Interviewer: The target is a family 2 G-protein coupled receptor protein from percomorph fish, and the design is a 70-residue minibinder.

Target: MSHVVKIQFVCAVIIFMLQNLKILENEYKCRLKMNQDPPYNKSGLYCSRNWDGWLCWDDTPARTYASQSCPRYYFDLEPTEKATKYCGEDGQWFVHPNSSTTWTNYTLCGINFKDKLRVMST

Starting design: NDDDDAEFERLMKRALEVMERMLREAIRKGGFKSVEEMLKAEGGEVEVDEDDEDELKSVYEQLKALAAAQ

A model of the two together, with the target as the first chain:
Amino acid sequence: MSHVVKIQFVCAVIIFMLQNLKILENEYKCRLKMNQDPPYNKSGLYCSRNWDGWLCWDDTPARTYASQSCPRYYFDLEPTEKATKYCGEDGQWFVHPNSSTTWTNYTLCGINFKDKLRVMST
Amino acid sequence: NDDDDAEFERLMKRALEVMERMLREAIRKGGFKSVEEMLKAEGGEVEVDEDDEDELKSVYEQLKALAAAQ
């Protein structure tokens, strides 16, 4: 059976689904890694490993900016730029004032579709 | 485990195959040369196979469940 829809709607849905599938793949890998990695084995405060909706963050010592390459979920990627996440001196990931959850700095990653998917980062 | 990893890979491949087919058909039926050209187009309609939509939705839900179970 078939039905007729606007071409722009089909394209948008398919592109959105492709992006979501890549995100799901990375979430799967992250959760597997988090469950398999050994407990943090250093002294002192640290922030626990975390999937933030786009990237996987390892256990990170307090007072440290964790850094990794921007995610490759969108067409307009900045592969040389970094996303960052701050582990505070109290062993807690930074929480943006406008959010009830931990926050990752994606401002350098550049996007064309990020506004459509902003719910994942805010 | 290895069984879950194999199933996740199988489902991911299947989802990508269905989406690629749907996208290729939309491009062909619309007379476009690329996704970018099709995204810039104004108006126009394309037939979508409901069986493809149903399969994609089912596969996506299974993928979500496997990821959440890890």

How does it sit?

Designer: Every complex here is a computer model, so structures and outcomes are predictions, not measurements. The binder's strand, around Val46 and Val48, pairs with the target's N-terminal strand. Its helices cover the target helix that follows, including a hydrophobic stretch of Ile7, Ile14, Met17, Leu18 and Leu21, and reach Glu25 and Tyr28.

Interviewer: What does M12K do in the binder's first helix?

Designer: The modelled interaction gets much stronger. Methionine packs against target Leu21 and Glu25. Lysine keeps the Leu21 contact and forms a salt bridge with Glu25, while nearby packing shifts. A positive charge probably suits this acidic spot. This becomes the parent, the design that further mutations build on.

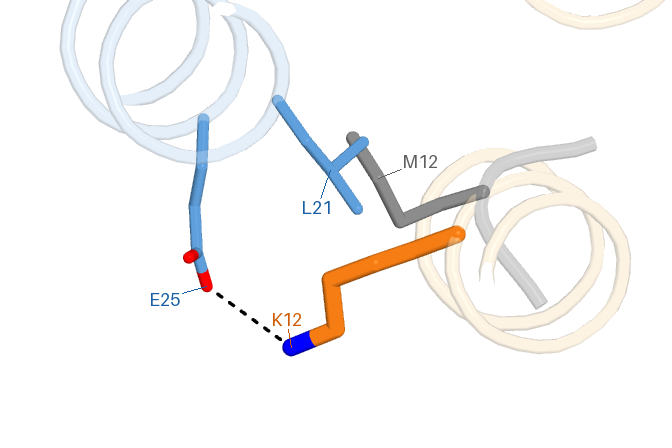
M12K beside target Leu21 and Glu25, with the old side chain gray, the new one orange and target residues blue. Only one of the repeated predictions is pictured each time, with dashes for its possible hydrogen bonds; the text counts only contacts that most of the models share.

Interviewer: And F8E, a turn earlier?

Designer: That greatly weakens the modelled interaction. Phenylalanine lies against target Glu25 and Tyr28, but with glutamate no reliable pose emerges. Losing the ring and putting acid beside acid could both hurt.

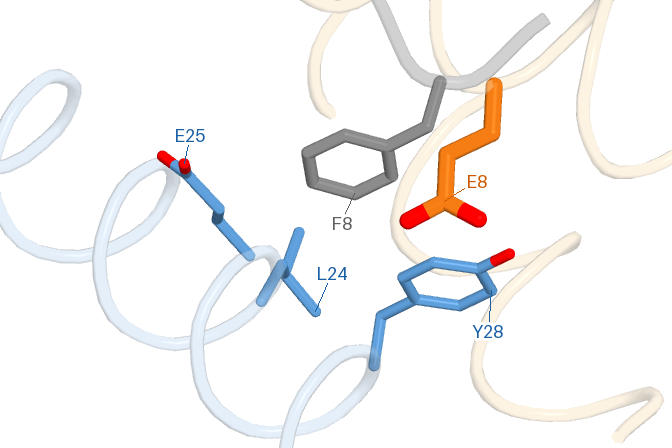
F8E with target Leu24, Glu25 and Tyr28.

Interviewer: What about D49Y, in the binder's strand?

Designer: The modelled interaction is far weaker. Aspartate only grazes target Met1 and Ser2, and the tyrosine candidate has no dependable placement. Such light contacts don't explain the loss.

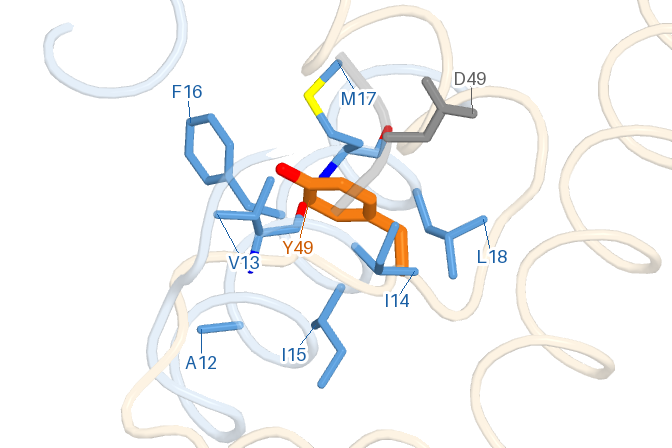
D49Y laid onto the parent's pose, with target residues Ala12 through Leu18.

Interviewer: How does M19Y/Q70W fare?

Designer: It comes out much weaker in the model, with no trustworthy pose. In the parent, Met19 in the first helix packs against target Ile14, Met17 and Leu18, and the terminal Gln70 against target Tyr28 and Arg31. Either bulky ring might fit poorly.

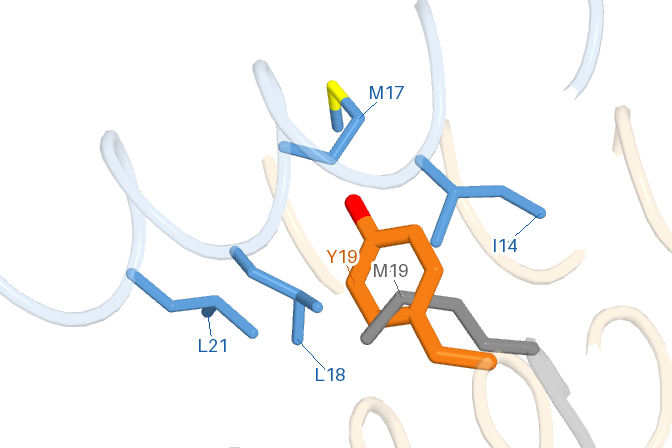
M19Y with target Ile14, Met17, Leu18 and Leu21.

Interviewer: And L63Y, in the third helix?

Designer: The modelled interaction weakens sharply. Leucine only brushes target Leu21 and Leu24, and tyrosine leaves the pose uncertain. Perhaps there is no room for a ring.

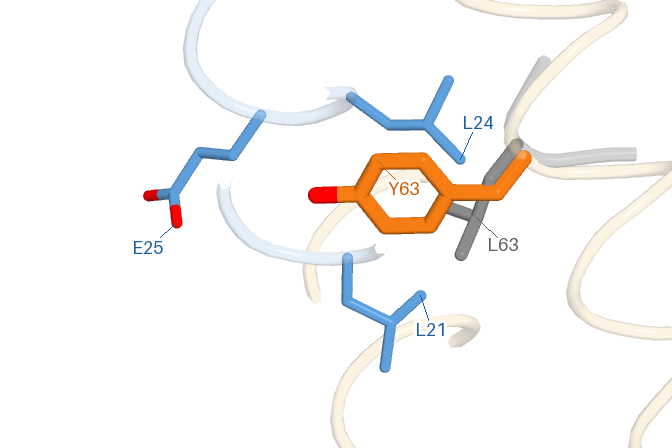
L63Y with target Leu21, Leu24 and Glu25.

Interviewer: What happens with K12R?

Designer: The modelled interaction is about the same. Arginine keeps the packing on target Leu21 but loses the salt bridge to target Glu25. A long, positive side chain may therefore matter more than that exact pairing. Lysine stays.

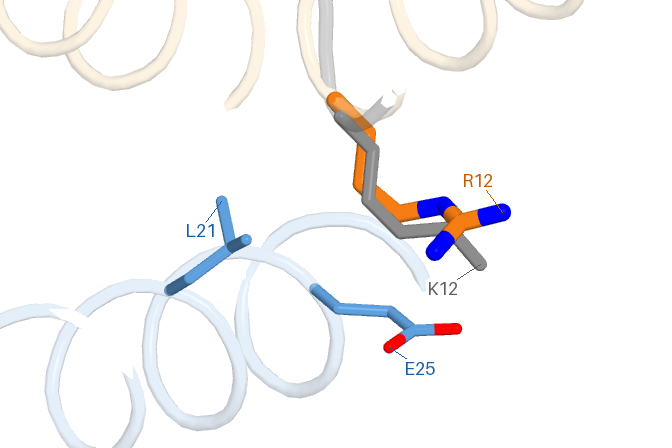
K12R with target Leu21 and Glu25.

Interviewer: What about M19R/E50Q?

Designer: Predicted strength hardly moves, so the parent stands. Arg19 loses target Met17 but still packs on Ile14 and Leu18, and hydrogen-bonds to the Ile14 backbone. Its long stem may stand in for methionine. Gln50, starting the third helix, keeps the backbone bond to target Met1 and hydrogen-bonds to target His3.

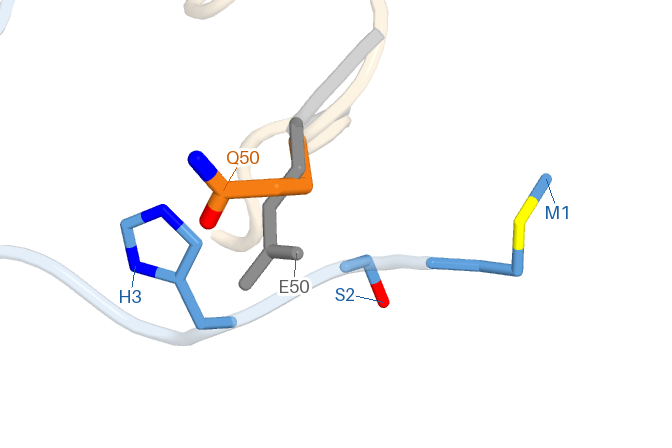
E50Q with target Met1, Ser2 and His3.

Interviewer: And E53L, just along that helix?

Designer: The modelled interaction gets stronger. Glutamate hydrogen-bonds to target His3, whereas leucine makes no lasting target contact. Elsewhere, binder Val48 gains packing on target Val5 and binder Tyr60 a hydrogen bond to target Asn20, while other contacts go. That gives no clear explanation, though leucine might steady the helix. This is the new parent.

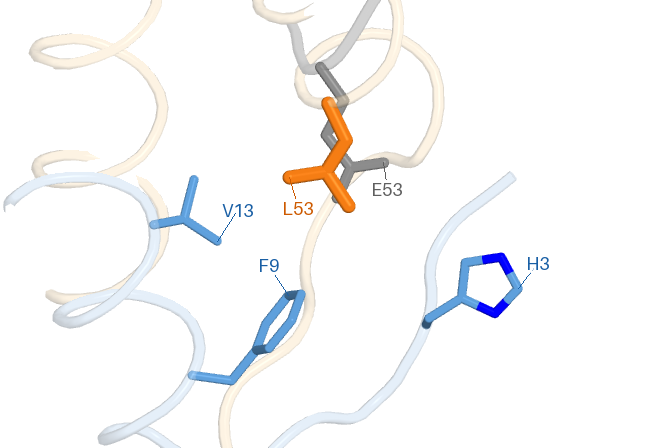
E53L with target His3, Phe9 and Val13.

Interviewer: What does Q70M do at the C-terminus?

Designer: It makes the modelled interaction much weaker. Methionine keeps the packing on target Tyr28 and Arg31 and adds Leu32, but the hydrogen bond from the binder's backbone to target Asn35 disappears. This end may prefer a polar side chain.

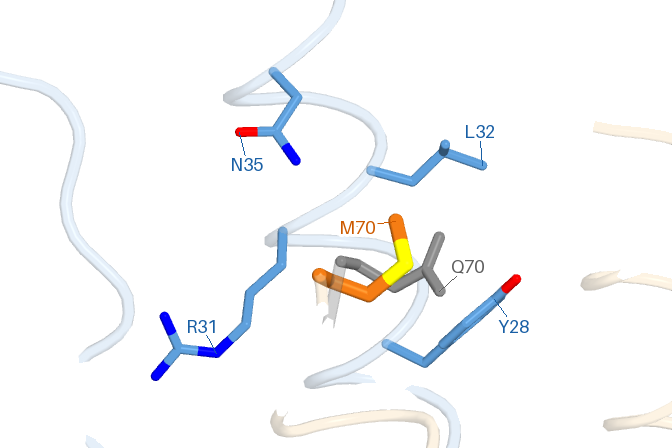
Q70M with target Tyr28, Arg31, Leu32 and Asn35.

Interviewer: And E50D?

Designer: There is no real change in the modelled interaction. The shorter acid keeps the backbone bond and packing with target Met1, and trades packing on target His3 for a hydrogen bond. Glutamate stays.

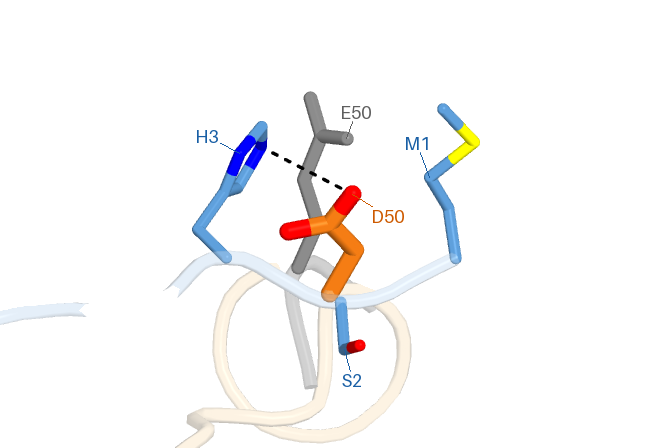
E50D with target Met1, Ser2 and His3.

Interviewer: How about A41L/G44F, in the loop before the strand?

Designer: The modelled interaction is far weaker, and the binder finds no convincing pose. In the parent, Ala41 skims target Ile7, and Gly44 bonds to it backbone to backbone. Glycine may allow a bend that phenylalanine resists, but either mutation could be responsible.

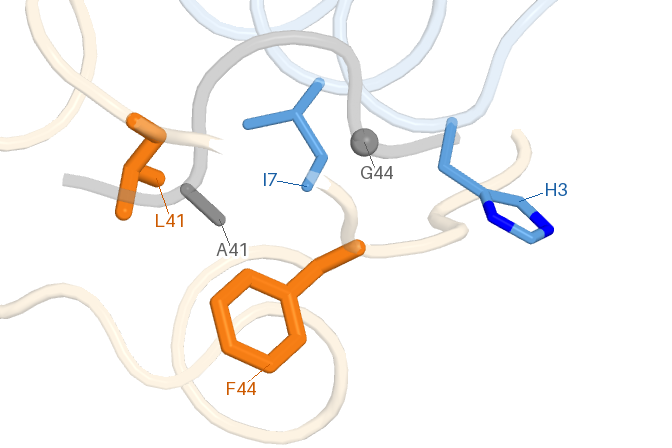
A41L/G44F with target His3 and Ile7.

Interviewer: What about A41D alone?

Designer: The modelled interaction holds level, and the parent is kept. Aspartate, like alanine, only skims target Ile7, so this position seems to contribute little directly.

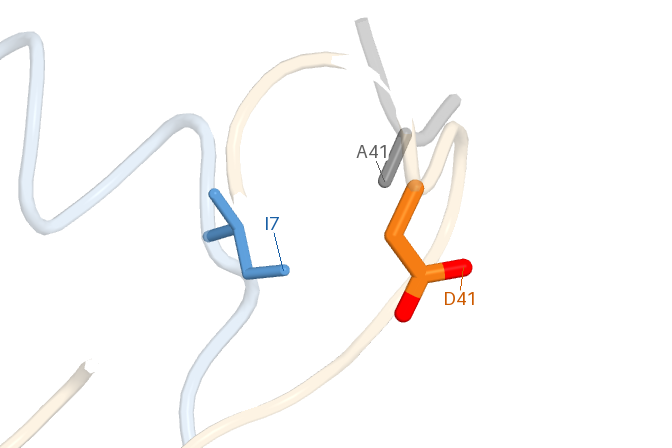
A41D with target Ile7.

Interviewer: And L56P/E61Y, in the third helix?

Designer: The pair weakens the modelled interaction greatly, leaving no reliable pose. In the parent, Leu56 packs against target Met17, while Glu61 has no consistent target contact. Proline disrupts helices, making it the likelier cause, though the two aren't separated.

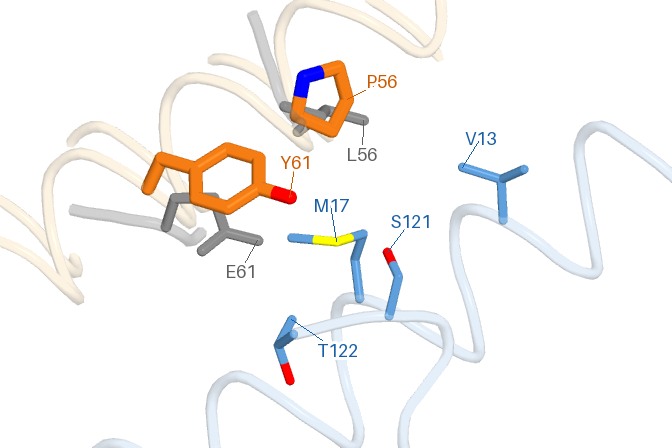
L56P/E61Y laid onto the parent's pose, with target Val13, Met17, Ser121 and Thr122.

Interviewer: What does E50H give?

Designer: An essentially unchanged modelled interaction, so it isn't kept. Histidine preserves the backbone bond to target Met1 and the packing on Met1 and His3. The backbone probably does the work here. Binder Gln70 also loses its bond to target Asn35, so that bond alone is unlikely to explain Q70M.

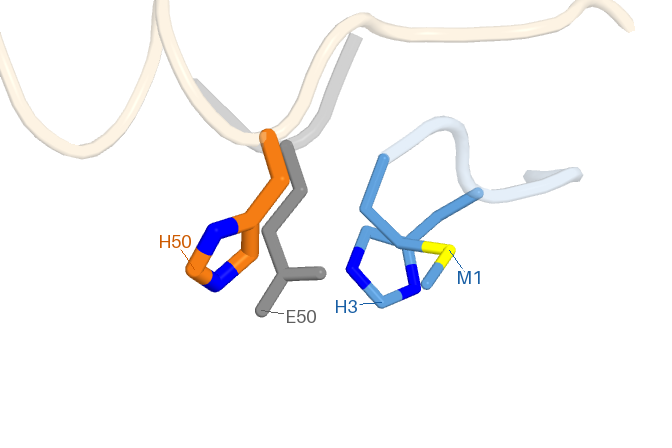
E50H with target Met1 and His3.

Interviewer: And G44L/Q70W?

Designer: The modelled interaction becomes much weaker, with no credible pose. The mutations replace the glycine bonded to target Ile7 and the glutamine lying on target Tyr28 and Arg31. Each position has figured in another weakened pair, so neither can take sole blame.

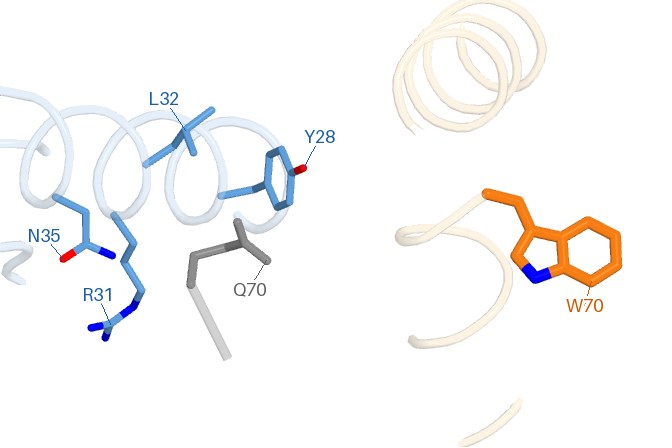
Q70W laid onto the parent's pose, with target Tyr28, Arg31, Leu32 and Asn35.

Interviewer: What about Q70L?

Designer: It is weaker in the model, though less severely than Q70M. Leucine likewise keeps target Tyr28 and Arg31, adds Leu32 and loses the Asn35 bond. Binder Asp5 also loses its backbone bond to target Tyr28. Extra hydrophobic contact again seems a poor trade for glutamine.

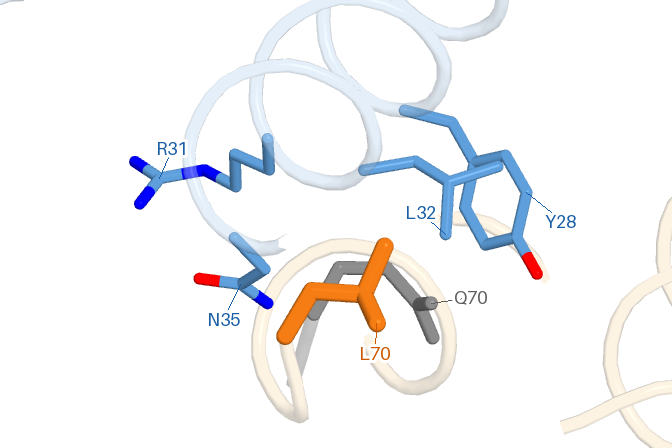
Q70L with target Tyr28, Arg31, Leu32 and Asn35.

Interviewer: How does L39M/Y60M fare?

Designer: The modelled interaction gets stronger, and both mutations are kept. In the second helix, Met39 only grazes target Cys11, where leucine packs against it. In the third, Met60 keeps target Met17 and Asn20, gives up tyrosine's hydrogen bond to Asn20, and swaps Leu24 for Leu21. Binder Lys12 gains packing on target Leu21 and Glu25. Flexible methionine may fit this hydrophobic face better, but neither mutation can be credited alone.

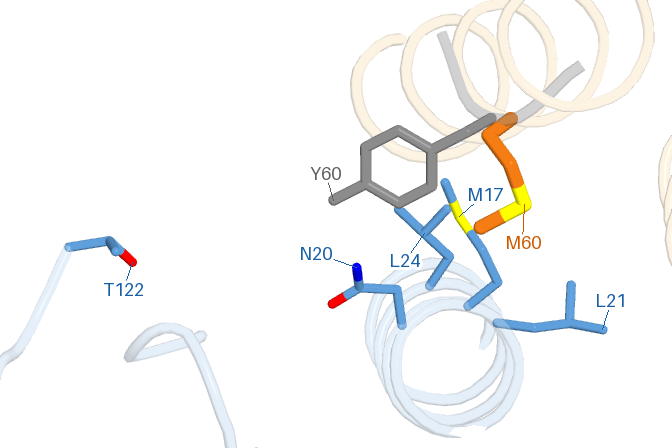
Y60M with target Met17, Asn20, Leu21, Leu24 and Thr122.

Interviewer: Which design is best overall?

Designer: That candidate, carrying M12K/L39M/E53L/Y60M. Its modelled interaction is much stronger than the starting design's, and its interface is confidently predicted.

Final design: NDDDDAEFERLKKRALEVMERMLREAIRKGGFKSVEEMMKAEGGEVEVDEDDLDELKSVMEQLKALAAAQ

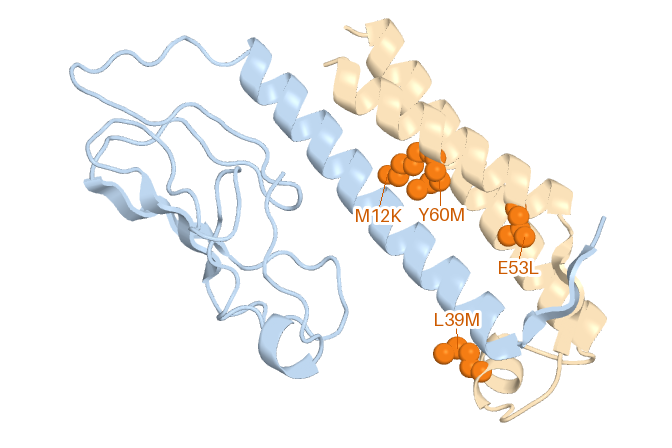
The final complex, with the target pale blue, the binder pale orange and side chains that differ from the start as orange spheres.

Interviewer: So what does this target want from a binder?

Designer: The predictions favor backbone pairing from binder positions 44, 46, 48 and 50 to target Ile7, Val5, His3 and Met1. They favor hydrophobic cover along the target helix: binder Phe32 and Met38 on Ile7, Leu23 on Ile14, and Leu16, Met19, Leu56 and Met60 around Met17, Leu18 and Leu21. Near target Glu25 and Tyr28, they favor a long, positive side chain at binder position 12, phenylalanine at 8 and glutamine at 70. Leucine is preferred to glutamate at 53, while 50 accepts varied polar residues.

They disfavor an acid at binder position 8, tyrosine at 49 or 63, and hydrophobic replacements at 70. Bulky residues at 44 and proline at 56 also look risky, though that evidence comes only from paired mutations.